The starting design was a 119-residue nanobody against a tetratricopeptide repeat-containing protein from Imperialibacter. All structures and outcomes below were computed, not measured by experiment.

Target sequence: MRNSVKRTLVAGVMSLSLIGMTNLVWAAGPKEKNESRAVQKAREMVEESAYHDWKTLAKAAERCIVIDKNLKEAYDWLSMSIDLNEAVYNLTVLGDYYLKNDLPVKAMNTYLKALGKGRSEIEDFDGRELESKVWVVRNIIYP

Starting nanobody: QWQLVESGGGLVQAGGSLRLSCTASGFTSSNYNMGWYRQTAGNEREWVAFITRGGYTRYADSVKGRFTISRDNAKNTVYLQMNSLKPEDTAVYYCATNTGSGYDGYLYWGQGTPVTVSS

Co-folded model of the target and the binder:
Amino acid sequence: MRNSVKRTLVAGVMSLSLIGMTNLVWAAGPKEKNESRAVQKAREMVEESAYHDWKTLAKAAERCIVIDKNLKEAYDWLSMSIDLNEAVYNLTVLGDYYLKNDLPVKAMNTYLKALGKGRSEIEDFDGRELESKVWVVRNIIYP
Amino acid sequence: QWQLVESGGGLVQAGGSLRLSCTASGFTSSNYNMGWYRQTAGNEREWVAFITRGGYTRYADSVKGRFTISRDNAKNTVYLQMNSLKPEDTAVYYCATNTGSGYDGYLYWGQGTPVTVSS
Repeated sequence: MRNSVKRTLVAGVMSLSLIGMTNLVWAAGPKEKNESRAVQKAREMVEESAYHDWKTLAKAAERCIVIDKNLKEAYDWLSMSIDLNEAVYNLTVLGDYYLKNDLPVKAMNTYLKALGKGRSEIEDFDGRELESKVWVVRNIIYP
Repeated sequence: QWQLVESGGGLVQAGGSLRLSCTASGFTSSNYNMGWYRQTAGNEREWVAFITRGGYTRYADSVKGRFTISRDNAKNTVYLQMNSLKPEDTAVYYCATNTGSGYDGYLYWGQGTPVTVSS
């Protein structure tokens, strides 16, 4: 009697802990009941975008990141955007995401990656915004 | 050299199911974004489903809830599970890969596998 109950409970807990790690579902995250209009518009942008439109995915993610809402779904959109085309813009938004989540070392490394990509791939690249972001984050890490 | 080989097409009655396979050789498919497309005679190729290298999936509105894209990395294979098939799903189905953005990456295609859905 006791052993069968223990085995059932252990199996249930183990199954629940693994579900979220193996099942990546695009844009299908749960909607919040009291969402802001900005989050609703971001989701509409994603739903209406072409399947490979990495820029719209990153813009939708950025809208949520700026207002510190819907960050789980925004991270999924941003991750898909980067998978489709790793670009200065979506790497910059990823850096902003890490900073919003109190991960300044990851933010700095991500901004530096974006800066390096811009300098190597874009003629006459203006890195001043990214350089400013790196400097701000550096002062957070080393006050 | 890179190759993509589709299989699993055939004749099926409406409401039925098929599973298409796309086996890659010459490269590790899990490092690339993979997609399924379909084409009827005289028409442009239509995108059906997409799975990114990170495992994120996307579907055309006409197939959402009926089709599921997945991959088996051990077999270097991408699948399209097609359920609740309709006559309008009749087409030649192609798998394809992209090595970067849609404008600057290669888009490699298989030879296609025909699917016929009868009324």

Residues were numbered sequentially along each chain, not by an antibody scheme. The binder's CDR2 gathered around target Asp83, which formed a salt bridge with Arg53 and hydrogen bonds with Thr52 and the Gly54 backbone. From CDR1, Asn33 hydrogen-bonded to the backbone of that aspartate.

Target Tyr51 lay against binder Tyr37, Trp47, Phe50 and Arg58, and the arginine also hydrogen-bonded to the target backbone at Val46 and from Ser49 to Tyr51. Binder Tyr56 rested on target Leu24, Asp76, Ser79 and Met80, with a hydrogen bond to Asp76. Each trial was built on and compared with the reference, the best design so far.

## Trial 1: G54R+Y106L

The predicted effect of G54R+Y106L on binding was strongly detrimental. Binder Gly54 had hydrogen-bonded to target Asp83, while Tyr106 in CDR3 had no stable contact. The variant could not be placed reliably. Arginine may have crowded the close backbone approach that glycine allowed, but neither substitution was tested alone.

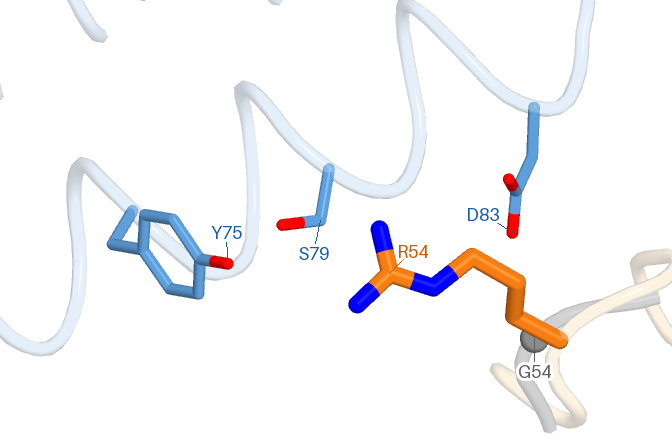
G54R beside target Tyr75, Ser79 and Asp83, with the old side chain gray, the new one orange and target residues blue. These views use one predicted model apiece and draw its polar contacts as dashes; the text goes by what most predictions agree on, which may be fewer bonds.

## Trial 2: Y56K+G100M

There was reason to expect that Y56K+G100M made binding much weaker. Binder Tyr56 had covered the target helix from Asp76 to Met80, and Gly100 had only grazed target Leu84. No dependable pose emerged. Lysine might have replaced the flat ring poorly, or methionine might have lacked room.

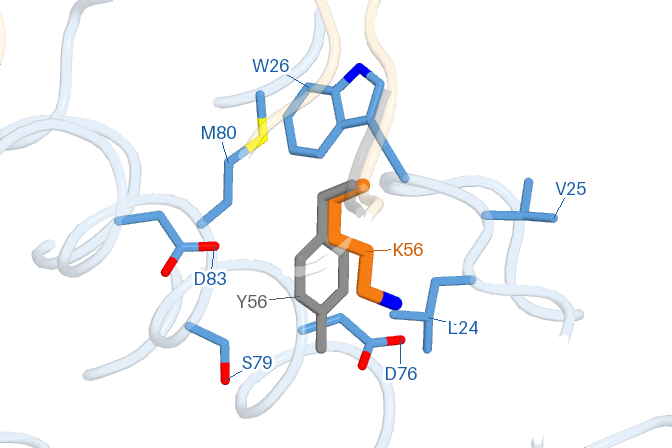
Y56K laid onto the reference pose, near target Asp76, Ser79 and Met80.

## Trial 3: T52L+R53S

With T52L+R53S on the binder, predicted affinity fell sharply relative to the reference. Both original residues had engaged target Asp83, and Thr52 had also touched target Met80. The new arrangement was uncertain, but leucine offered no hydroxyl and serine no charge, plausibly leaving the carboxylate short of partners.

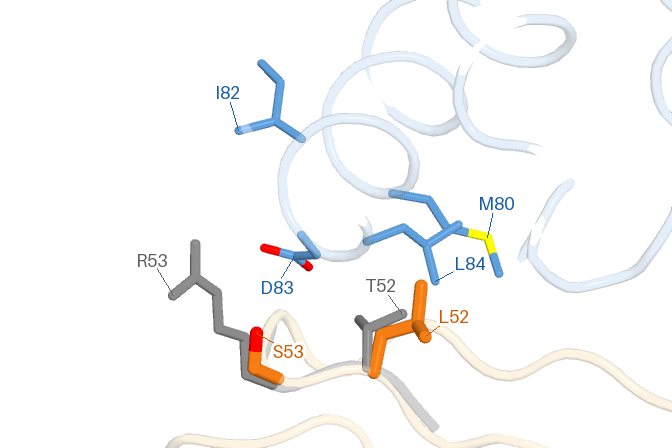
T52L+R53S laid onto the reference pose, near target Met80, Asp83 and Leu84.

## Trial 4: Y56F+S101D

Benchmarked against the reference, Y56F+S101D ranked far lower for predicted binding. Phenylalanine lacked the hydroxyl that binder Tyr56 had offered target Asp76. Binder Ser101 had brushed target Leu84 and Asn85, so aspartate there might have brought negative charge too near Asp83. Without a trustworthy pose, both explanations remained open.

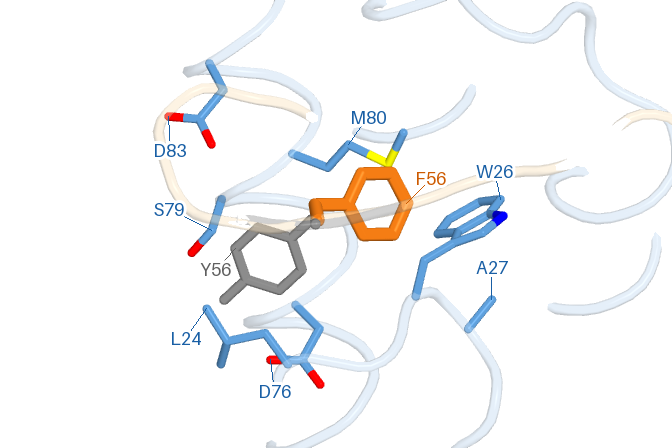
Y56F laid onto the reference pose, near target Asp76, Ser79 and Met80.

## Trial 5: S29F+R53K

With S29F+R53K in place, the binder was predicted to hold the target more tightly, and this variant became the reference. Binder position 29 made no lasting contact before or after. Lys53 still lay against target Asp83 but lacked arginine's salt bridge, so the contacts did not explain the gain.

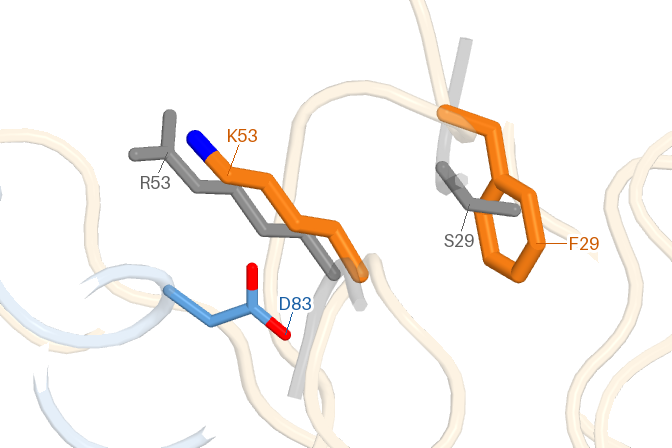
S29F+R53K with target Asp83, the old binder laid onto the new pose.

## Trial 6: K53N+Y103L

The computed effect of K53N+Y103L on binding was severely unfavorable. Binder Lys53 had rested on target Asp83, and binder Tyr103 on target His52. The variant's placement was unreliable. Losing either the positive charge beside the aspartate or the aromatic ring beside the histidine could have mattered.

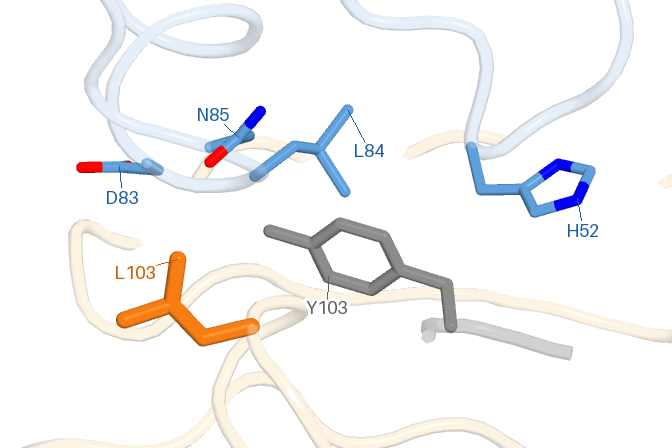
Y103L laid onto the reference pose, near target His52, Leu84 and Asn85.

## Trial 7: S101N+L107N

S101N+L107N was expected to make binding neither appreciably stronger nor weaker, and the reference was kept. The pose shifted, and binder Asn101 lightly touched target Leu84 and Asn85, where serine had made no steady contact. Binder position 107 stayed out of the interface, consistent with little change.

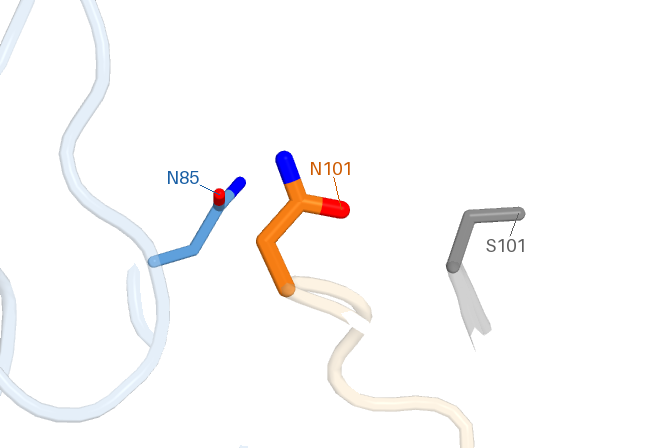
S101N near target Asn85, the old binder laid onto the new pose.

## Trial 8: K53D+D104T

With K53D+D104T on the binder, modelled affinity dropped far below that of the reference. Binder Asp104 had lacked a stable target partner, whereas Lys53 had lain against target Asp83. Repulsion between Asp53 and that aspartate was a reasonable inference, though the substitutions came together and gave no credible pose.

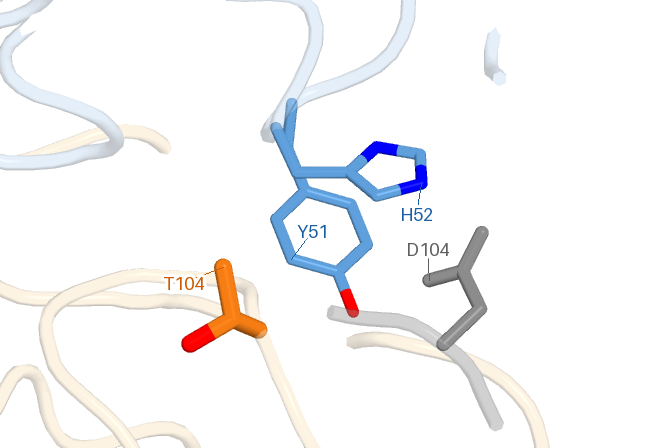
D104T laid onto the reference pose, with target Tyr51 and His52.

## Trial 9: T52S+Y56T

Compared with the reference, T52S+Y56T ranked much lower for computed binding. Binder Thr52 had hydrogen-bonded to target Asp83, and binder Tyr56 had covered Asp76, Ser79 and Met80. The new contacts were uncertain. Both replacements kept a hydroxyl but were smaller, suggesting that this helix also required side-chain bulk.

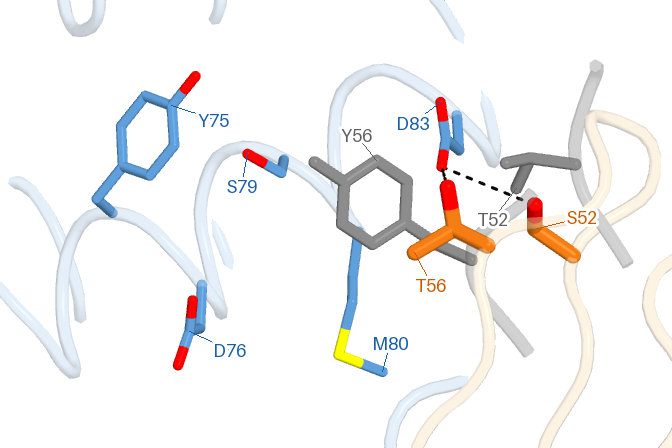
T52S+Y56T beside target Asp76, Ser79, Met80 and Asp83.

## Trial 10: Y56W+D104S

Carrying Y56W+D104S, the binder was predicted to bind about as before, so the reference stood. Binder Trp56 covered target Asp76, Ser79 and Met80 as tyrosine had, and position 104 remained without a steady partner. The pose shifted, bringing binder Thr52 against target Leu84. The helix apparently accepted another large aromatic ring.

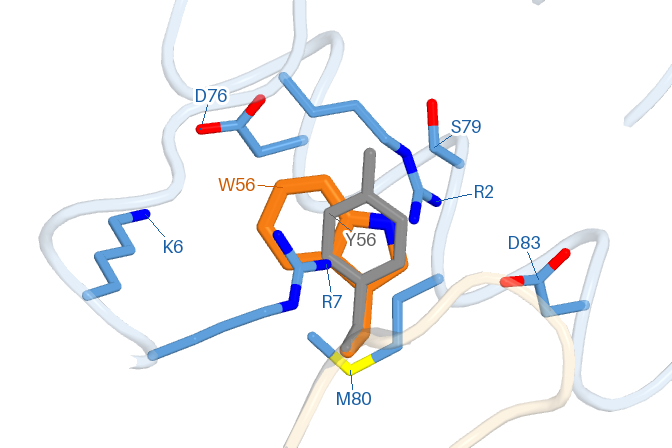
Y56W near target Asp76, Ser79 and Met80, the old binder laid onto the new pose.

## Trial 11: T52N+L107N

The modelled effect of T52N+L107N on binding was highly detrimental. No reliable complex was obtained. Binder Leu107 had made no stable contact, and L107N had been tolerated in trial 7. Suspicion therefore fell on position 52, where asparagine might not have reproduced threonine's fit and hydrogen bond to target Asp83.

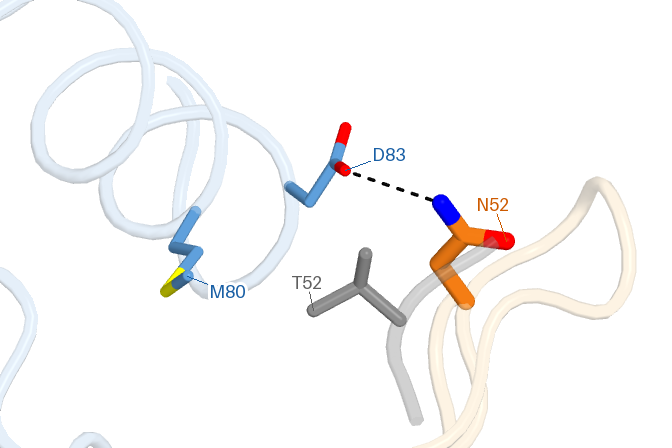
T52N beside target Met80 and Asp83.

## Trial 12: N33R+Y103R

There was reason to expect far weaker binding from N33R+Y103R. Binder Asn33 had hydrogen-bonded to the backbone of target Asp83, and binder Tyr103 had leaned on His52. The variant could not be positioned with confidence. A long, charged arginine may have fitted poorly at either site, despite the acidic residue nearby.

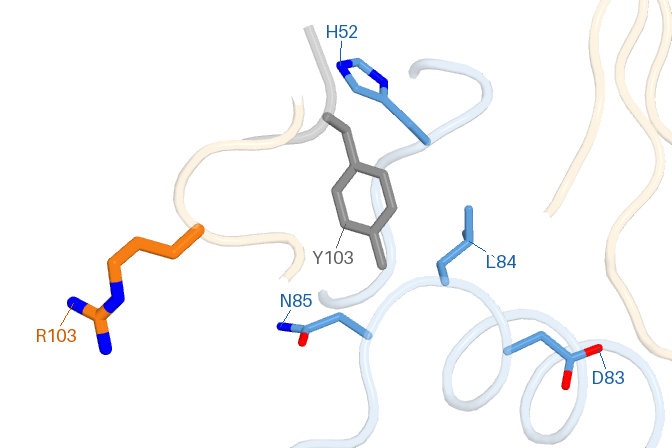
Y103R laid onto the reference pose, with target His52, Asp83 and Leu84.

## Trial 13: N98I+S101N

With N98I+S101N on the binder, predicted affinity increased, and the variant became the reference. Neither original residue had held a steady contact. In a shifted pose, binder Ile98 packed against target Tyr51, and binder Asn101 hydrogen-bonded to target Asn85. Binder Phe50 also reached target Met80, while the backbones of binder Gly100 and target Leu84 formed a hydrogen bond.

Isoleucine's nonpolar surface plausibly suited the tyrosine ring. The pair containing S101N in trial 7 had brought no gain, which hinted at a role for Ile98 without isolating it.

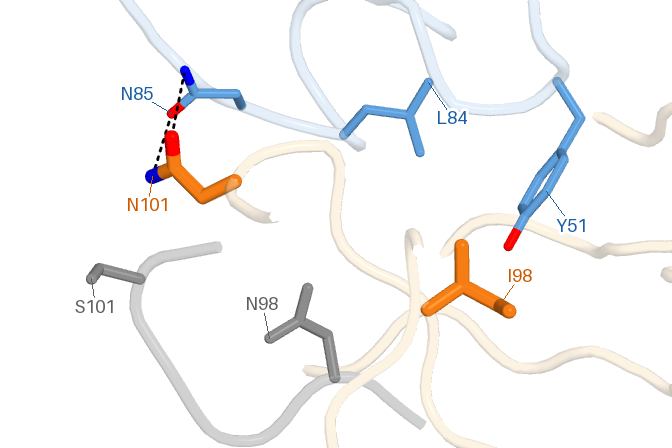
N98I+S101N near target Tyr51, Leu84 and Asn85, the old binder laid onto the new pose.

## Trial 14: F50P+Y56W

Benchmarked against the reference, F50P+Y56W ranked lower for predicted binding and was not kept. Binder Trp56 preserved tyrosine's contacts, while Pro50 retained target Tyr51 and Met80 but lost Leu84. Binder Arg58 lost its packing against target Tyr51 and its hydrogen bond to that residue's backbone, although the binder's Gly105 backbone gained a hydrogen bond to Tyr51. Since Y56W had been tolerated in trial 10, proline was the likelier cause, perhaps through its smaller surface or constrained backbone.

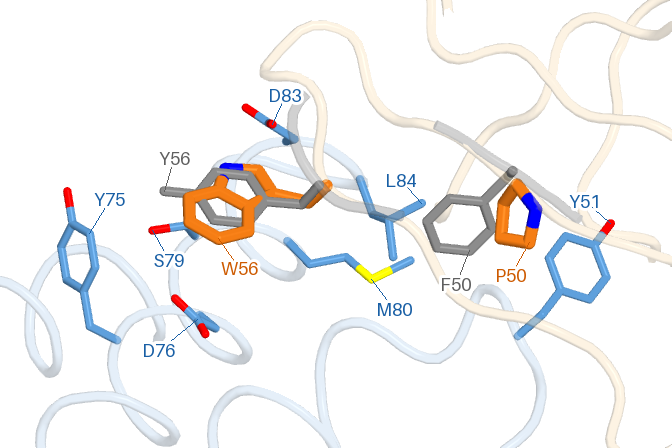
F50P+Y56W beside target Tyr51, Asp76, Met80 and Leu84.

## Trial 15: Y103P+Y106N

Once Y103P+Y106N was introduced, the binder was predicted to bind more tightly, and the variant became the reference. Binder Tyr103 had by then only grazed target His52, and Pro103 grazed Tyr51 instead. Binder Asn106 lost tyrosine's faint contact with target Tyr51. These marginal contacts did not account for the improvement, though a change in CDR3 shape or flexibility was possible.

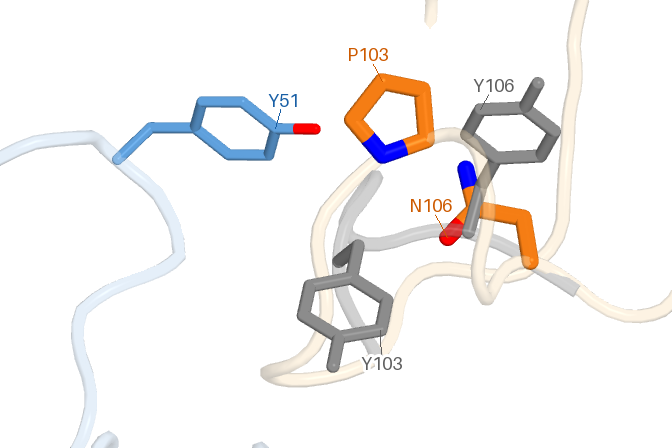
Y103P+Y106N near target Tyr51, the old binder laid onto the new pose.

## The final design and the target's preferences

The best design overall came from trial 15 and carried S29F+R53K+N98I+S101N+Y103P+Y106N. It ranked far above the start for predicted binding, and its interface was modelled with confidence.

Final nanobody: QWQLVESGGGLVQAGGSLRLSCTASGFTFSNYNMGWYRQTAGNEREWVAFITKGGYTRYADSVKGRFTISRDNAKNTVYLQMNSLKPEDTAVYYCATITGNGPDGNLYWGQGTPVTVSS

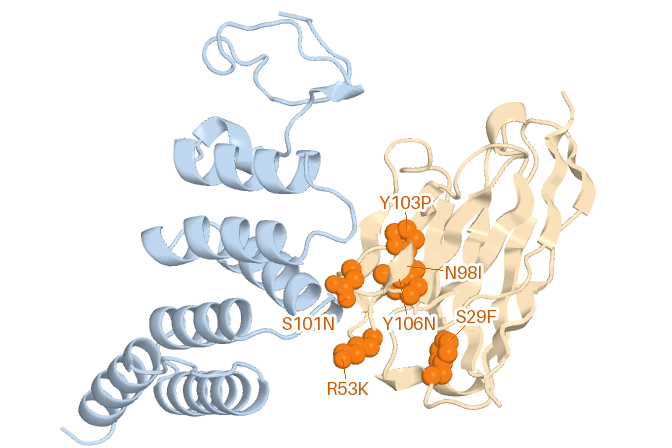
The whole final complex, with the target pale blue, the binder pale orange and side chains that differ from the start as orange spheres.

The predictions favored a binder that engaged both target Asp83 and target Tyr51. Around Asp83, they favored compact hydrogen-bonding partners, namely binder Asn33, Thr52 and the Gly54 backbone, together with a long, positive side chain at 53. Around Tyr51, they favored aromatic and nonpolar packing from binder Tyr37, Trp47, Phe50 and Ile98, with Tyr37 adding a hydrogen bond and Arg58 holding the target loop's backbone. The helix face at target Asp76, Ser79 and Met80 suited tyrosine or tryptophan at binder position 56, while binder Gly100 met the backbone of target Leu84.

The predictions disfavored variants that replaced binder Thr52, put a short neutral or acidic residue at 53, added bulk at 33, 54 or 100, placed proline at 50, or carried lysine, threonine or even phenylalanine at 56. Because every substitution came in a pair, these warnings remained inferences. The most room for change appeared in CDR3, provided the chemistry around target Asp83 and Tyr51 was preserved.